# Minibinder mutations against a Morganellaceae PH domain-containing protein

The target is a PH domain-containing protein from Morganellaceae, and the sequence used here may cover just one domain of it.

Target sequence: MIDYKKCNKEQLKYEFERLAALSKYKPTFGVFDIFSKLPDLLNINEQPLCVNAGLVKSNVWLVVPTDLRLIFIHKKPGFLHKKIESSFISYENITSVDSSSGFTGGKIIISTAGMKYEINKLRKDSVSPLVSTILNRKHNTETQKKPDIESASQDDLLLKLEKLGELKEKGILTEEEFKEQKARLIS

The site combines strand residues (A53–L55, N59, V60, K121, L122), loop residues (Y25, K26, T28–G30, S58, P77–L80, R123) and the helical K124 and D125. The binder is a helical minibinder of 65 residues.

Starting design: GKEEKRMKEIEDNIYDKIMLEAQMISISKVIASGIEGQVEFAIKEMKKVIKQYKKTQKKLEKALQ

This is the structural model for those sequences.
């Protein structure tokens, strides 16, 4: 676990290169300036998983999946690099992730209920690792939140036991109701 | 092998050109704004990006030979 808020410039450059390598992204000149703003955006103990870059409407965007959420960082159009803008997307709010690759680069489209984020000109080799990172986090979020008690498979059983414990902790079930339902799930 | 490495270099330089072109477009908009002080800084940044663009173009031309 790295405390990015305490990193100096050289440590941040090292981390930028390390995180880029995790998604097979080879950084272009000038992109580090955008990454250098990431420490200011991170929550306490939030860890980036990789970093990637592409274009949104001809503007350079950094794509940073973290252990908490998906972060986009870019320079504000029409201003010097003094103005940085960011967007934050909870993994549970992502409805789909689509990707493709072409001659001059890759594309990823991240869809939510109200918006689509189309990021173009990703390095071709970097698309799959980026998509896999995002989908793995989305899947983990969805499995933790699904209240499904219809199936008795081992994975389904674990999800049902987690939900049952949550209902008890919330005070919706009494201790005796919890024990009864747990016994029915295990039998 | 040598051909796989050459193709990778071509792809890398094409990508770098595209990203540098996007930076030049962004800087051009600042220059066109005419805001004093910002224009001078943007011209300085444009020179750096153009220098990198020329290097990238030369690498791409060499790899295509």
């Amino acid at each position: 676990m790295i405390d990015y808020k305490k990193c100096n410039k050289e440590q941040l450059k090292y981390e930028f290169e390390r995180l880029a390598a995790l998604s097979k992204y080879k950084p272009t000149f000038g992109v580090f300036d955008i990454f250098s703003k990431l420490p200011d955006l991170l929550n306490i103990n939030e860890q980036p998983l990789c970093v990637n870059a592409g274009l949104v409407k001809s503007n350079v965007w950094l794509v940073v999946p973290t252990d908490l959420r998906l972060i986009f960082i870019h320079k504000k159009p029409g201003f010097l690099h003094k103005k940085i803008e960011s967007s934050f997307i909870s993994y549970e709010n992502i409805t789909s992730v689509d990707s493709s690759s072409g001659f001059t680069g890759g594309k990823i489209i991240i869809s939510t209920a109200g918006m689509k984020y189309e990021i173009n000109k990703l390095r071709k080799d970097s698309v799959s690792p980026l998509v896999s990172t995002i989908l793995n986090r989305k899947h983990n979020t969805e499995t933790q939140k699904k209240p499904d008690i219809e199936s008795a498979s081992q994975d389904d059983l674990l999800l049902k036991l987690e939900k049952l414990g949550e209902l008890k902790e919330k005070g919706i079930l009494t201790e005796e109701e919890f024990k009864e339902q747990k016994a029915r799930l295990i039998s | 092998g040598k051909e796989e490495k050459r193709m990778k270099e071509i792809e890398d330089n094409i990508y770098d050109k595209i990203m540098l072109e996007a930076q030049m477009i962004s800087i051009s908009k600042v220059i066109a704004s005419g805001i004093e002080g910002q224009v001078e800084f943007a011209i300085k940044e444009m020179k750096k990006v153009i220098k990198q663009y020329k290097k990238t173009q030369k690498k791409l031309e060499k790899a295509l030979q």

At the start, binder helix 1 makes salt bridges at the site's charged end and lays Y15 and M19 against the strands, while helix 2 reaches target F29 and L80. All structures and binding changes here come from computation, not from experiment. Each mutant is built on the running best and compared with it.

## Q23->P and Q38->W

Binder Q23, in helix 1, hydrogen-bonds to the backbone of target F29, and Q38, in helix 2, rests against target L80. Replacing both greatly reduces predicted binding. No reliable bound structure emerges. Proline cannot donate that hydrogen bond and tends to disrupt helices, making it a plausible cause, though tryptophan's bulk may also contribute.

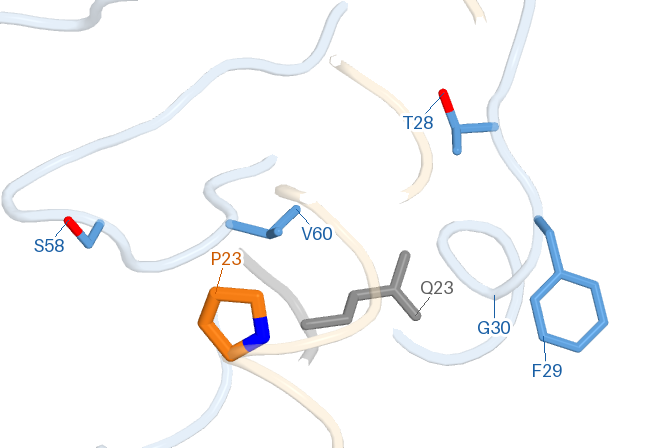
Q23->P overlaid on the earlier pose near target F29 and G30, with the old side chain gray, the new one orange and target residues blue. The close-ups each come from a single predicted structure, whose polar contacts are dashed; some don't hold up in repeat predictions, and the text doesn't count them.

## I18->K and V30->Q

Both mutations lie in helix 1, where I18 contacts target T104 and K121, and V30 meets target G78. Predicted affinity is far lower, and the binder's placement is uncertain. A lysine beside target K121 may be repelled, and glutamine may fit the loop less well than compact valine. The pair does not separate these effects.

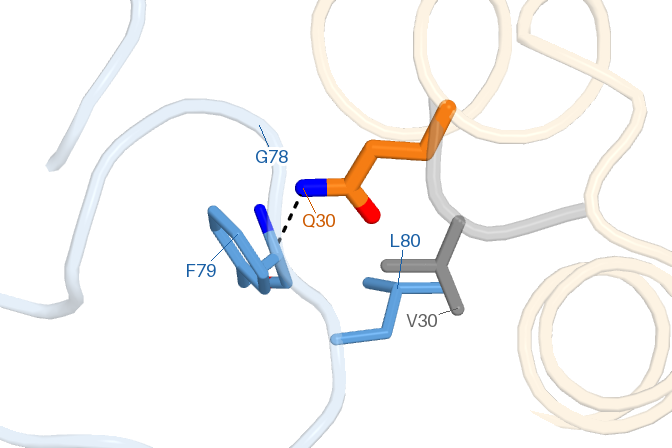
V30->Q beside target G78, F79 and L80.

## D16->Y and Q23->F

Binder D16 touches and hydrogen-bonds to target T28 and forms a salt bridge with target R123, while Q23 bonds to the target F29 backbone. The aromatic substitutions are predicted to destabilize the complex severely, leaving no trustworthy pose. Losing the charge pair, losing hydrogen bonds or crowding the loop could each be responsible.

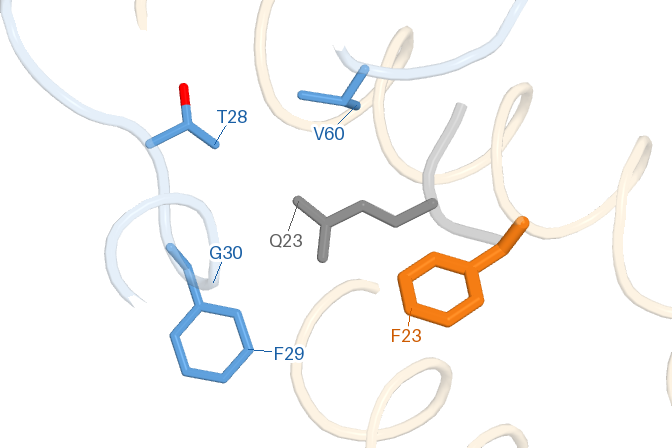
Q23->F overlaid on the earlier pose near target T28, F29, G30 and V60.

## Q38->F

Binder Q38, which leans on target L80, is now mutated alone. Predicted binding is essentially unchanged, and the starting design remains the running best. The ring settles against target F79 instead, apparently trading one loop contact for a comparable one.

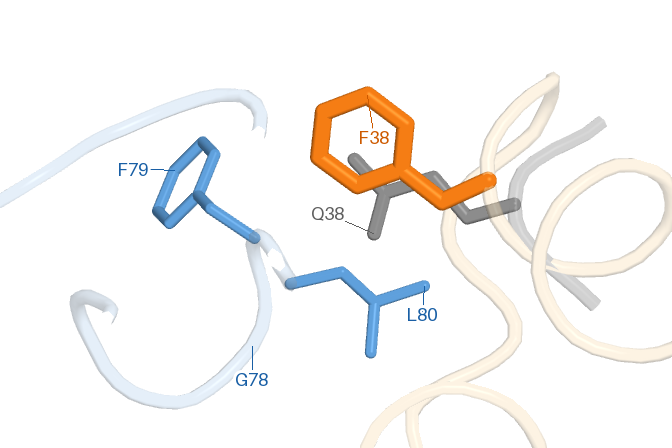
Q38->F beside target G78, F79 and L80.

## I18->T and K48->A

Binder I18 lies against target T104 and K121, whereas K48, in helix 2, only grazes target F29. Predicted binding is improved, and this mutant becomes the running best.

T18 keeps the K121 contact, and A48 still grazes F29. Binder Y15 moves from target Y25 toward T28 and gains a hydrogen bond to the K121 backbone, while binder D16 loses its hydrogen bond to T28 and M19 its contact there. A smaller residue at 18 may let the helix settle, or removing a positive charge may suit this lysine-rich site. Neither mutation can be credited individually.

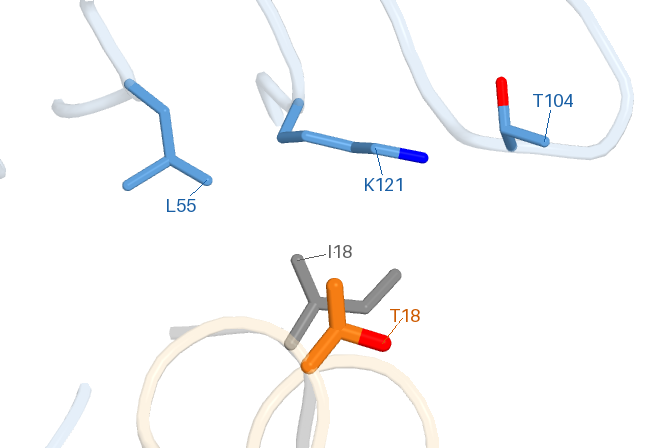
I18->T near target L55, T104 and K121.

## D12->E

In helix 1, D12 forms salt bridges with target K26 and R123. Lengthening it to glutamate lowers predicted affinity. E12 pairs only with K26, which suggests that aspartate's shorter reach positions the charge to serve both partners.

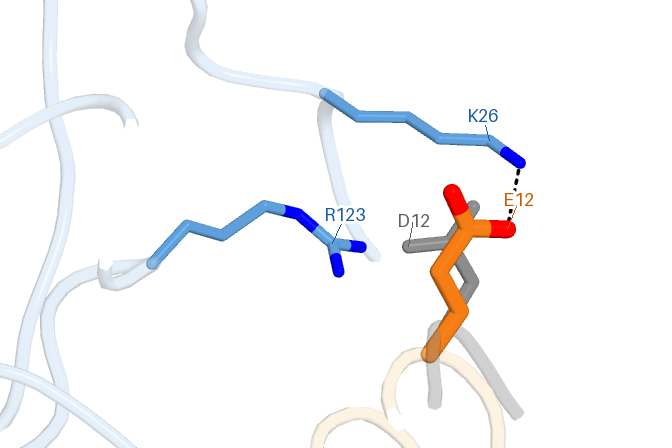
D12->E with target K26 and R123.

## A22->S and A42->H

Binder A22, in helix 1, sits against target L55 and S58, and A42, in helix 2, just brushes target G78. Together the mutations sharply reduce predicted binding. S22 keeps only L55, and H42 has no lasting target contact. A hydroxyl beside leucine may be unfavorable, or histidine may disturb the binder's packing, but the contacts do not explain so large a loss.

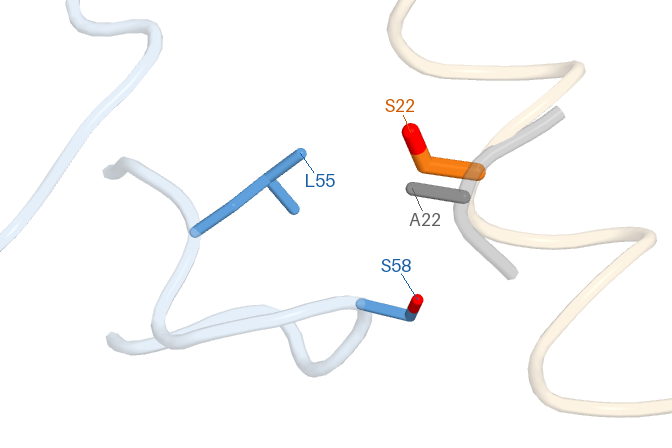
A22->S beside target L55 and S58.

## Q23->K

Binder Q23, the hydrogen-bond partner of the target F29 backbone, is changed on its own. The mutation is predicted to destabilize the complex. K23 only skims target F29 and G30, and a new bond from binder S26 to the target S58 backbone does not compensate. The glutamine amide probably matters, since the proline and phenylalanine mutants also lacked it and fared poorly, albeit with accompanying mutations.

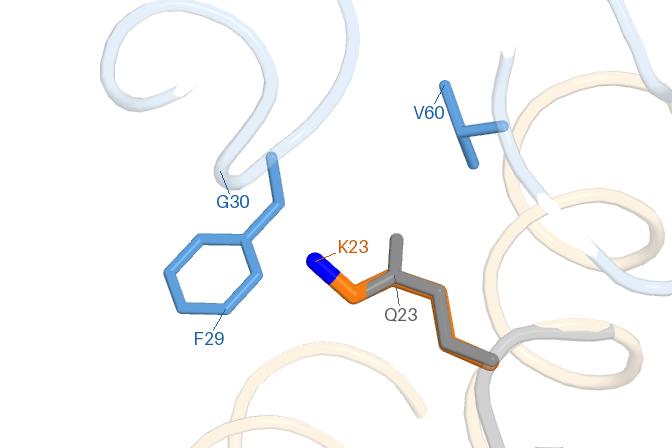
Q23->K near target F29, G30 and V60.

## T18->W

Binder T18 touches target K121. With tryptophan here, predicted affinity stays about level, so the running best keeps threonine. W18 reaches target T104 and G105 as well as K121, but binder Y15 loses its bond to the K121 backbone, and A22 leaves target S58. The position evidently has room for bulk, with added contact perhaps offset by these losses.

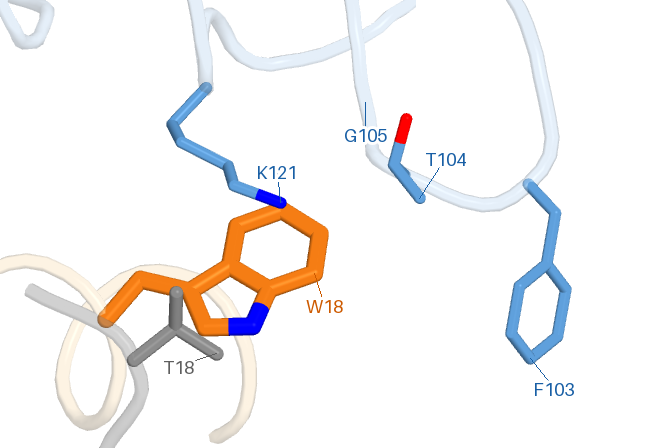
T18->W among target F103, T104, G105 and K121.

## F41->V

In helix 2, F41 lies across target G78, F79 and L80. Shrinking it to valine improves predicted binding, and the mutation is carried forward. V41 touches the same residues, although binder A22 loses target S58. The contacts offer no clear explanation; a compact hydrophobic group may simply fit the loop with less crowding.

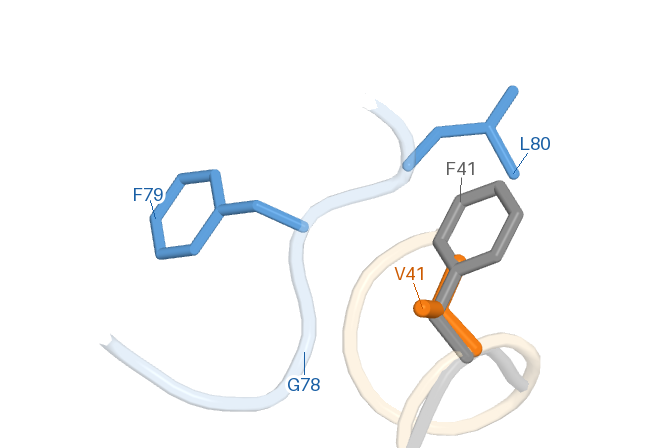
F41->V against target G78, F79 and L80.

## Q38->L

In the running best, binder Q38 now rests on target G78 and F79. Predicted affinity is lower with leucine. L38 hardly reaches F79, the binder shifts, and hydrogen bonds from binder Y15 to target K121 and from S26 to target N59 disappear. Because phenylalanine was tolerated in the starting design, shape or reach seems a likelier problem than hydrophobicity.

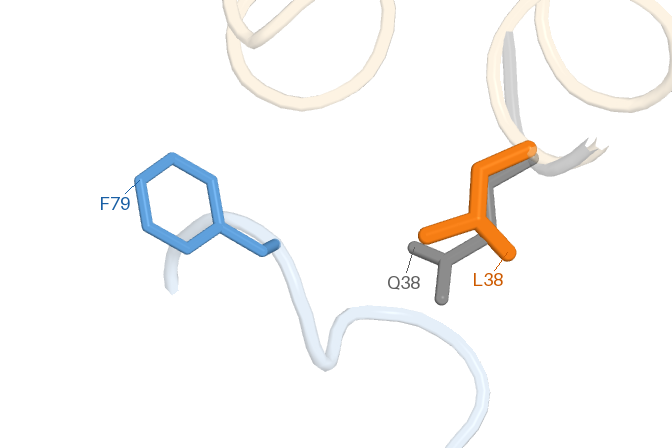
Q38->L near target F79, with the old binder overlaid on the new pose.

## M19->N

Binder M19 extends from helix 1 onto target G54, L55 and V60. Asparagine brings a large drop in predicted binding. N19 touches only target T28, and the binder moves, again losing the Y15 and S26 hydrogen bonds. A short, polar side chain probably cannot cover this nonpolar strand surface as methionine does.

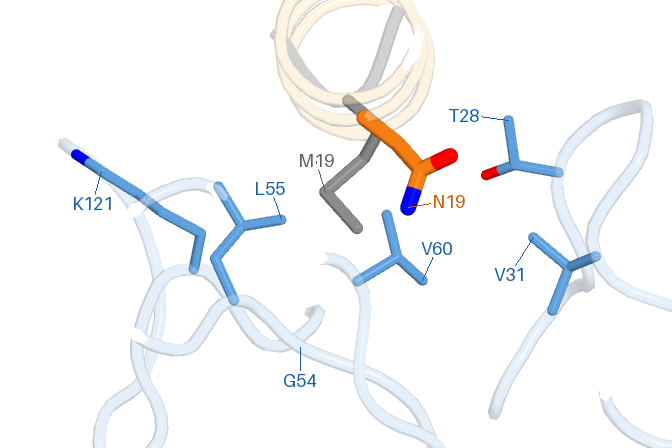
M19->N near target T28, G54, L55 and V60.

## E45->Y

From helix 2, E45 contacts target P77 and hydrogen-bonds to the target G78 backbone. Predicted binding is reduced by tyrosine. Y45 instead bonds to target D33 and leans on H81, while contacts along helix 1 rearrange. These new partners apparently do not replace glutamate's hold on the loop.

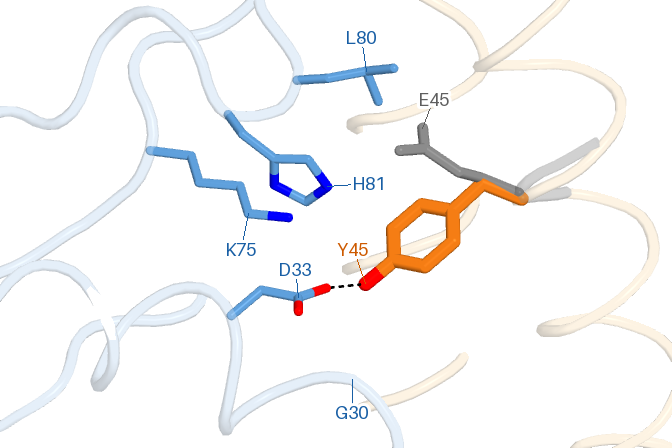
Y45 of the E45->Y mutant near target D33, L80 and H81, with the old binder overlaid on the new pose.

## N13->L

Binder N13, in helix 1, makes no persistent contact with the target. Leucine is predicted to stabilize the complex, and this mutant becomes the running best.

L13 does not engage the target either. However, binder Y15 now touches and hydrogen-bonds to target Y25, giving up its K121 backbone bond, and D16 regains its bond to target T28. The benefit is probably indirect: leucine favors helices more than asparagine does and may steady this stretch.

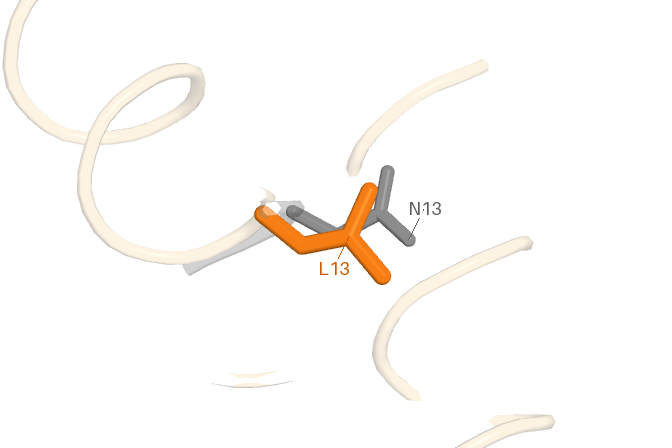
N13->L, with no target residue close enough to be drawn.

## E45->N

Binder E45 still lies against target P77 and bonds to the G78 backbone. Predicted affinity is much lower with asparagine. N45 merely brushes target L80, binder I27 and V30 lose target P77, and Y15 loses its bond to target Y25. Taken with the tyrosine mutant, this suggests that glutamate's length and carboxylate suit the loop in a way that polarity alone does not.

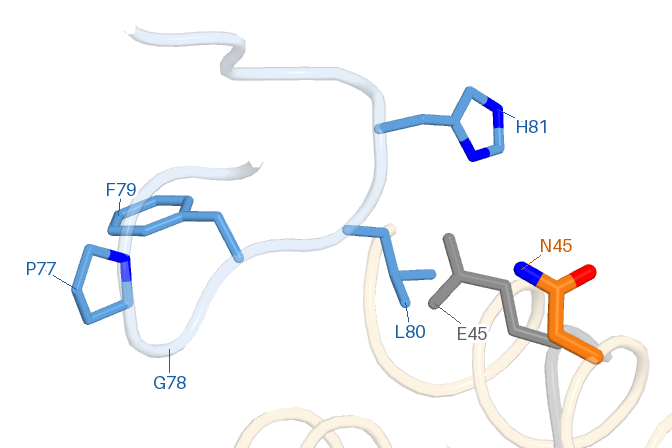
E45->N beside the target loop from P77 to H81.

## Final design

The best design overall carries N13->L, I18->T, F41->V and K48->A. Its predicted binding is greatly improved over the start, and its interface is modelled with confidence.

Final sequence: GKEEKRMKEIEDLIYDKTMLEAQMISISKVIASGIEGQVEVAIKEMKAVIKQYKKTQKKLEKALQ

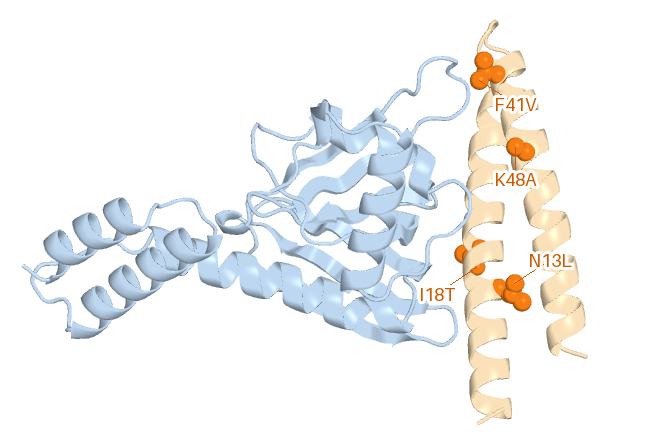
The final complex, with the target pale blue, the binder pale orange and side chains that differ from the start shown as orange spheres.

## What this target wants from a binder

At the charged end, the predictions favor aspartate at binder position 12, bridging target K26 and R123. D16 also pairs with R123, while binder K8 and E11 meet target D125 and K124, though these latter pairs are untested. In the middle, the favored design has a long hydrophobic M19 over target G54, L55 and V60, and Q23 bonded to the target F29 backbone. Binder Y15, never mutated, has extensive contacts around target Y25 and K121–R123.

Along the target's P77–L80 loop, the predictions favor compact V41 and the backbone-bonding E45, with glutamine or phenylalanine acceptable at 38. Binder position 18 accommodates threonine or tryptophan, and helix-favoring leucine helps at 13 without touching the target.

The binder mutations to avoid, by these predictions, are glutamate at 12, asparagine at 19, lysine at 23, leucine at 38, and tyrosine or asparagine at 45. The unfavorable double mutants warn against their combinations without identifying which member is at fault.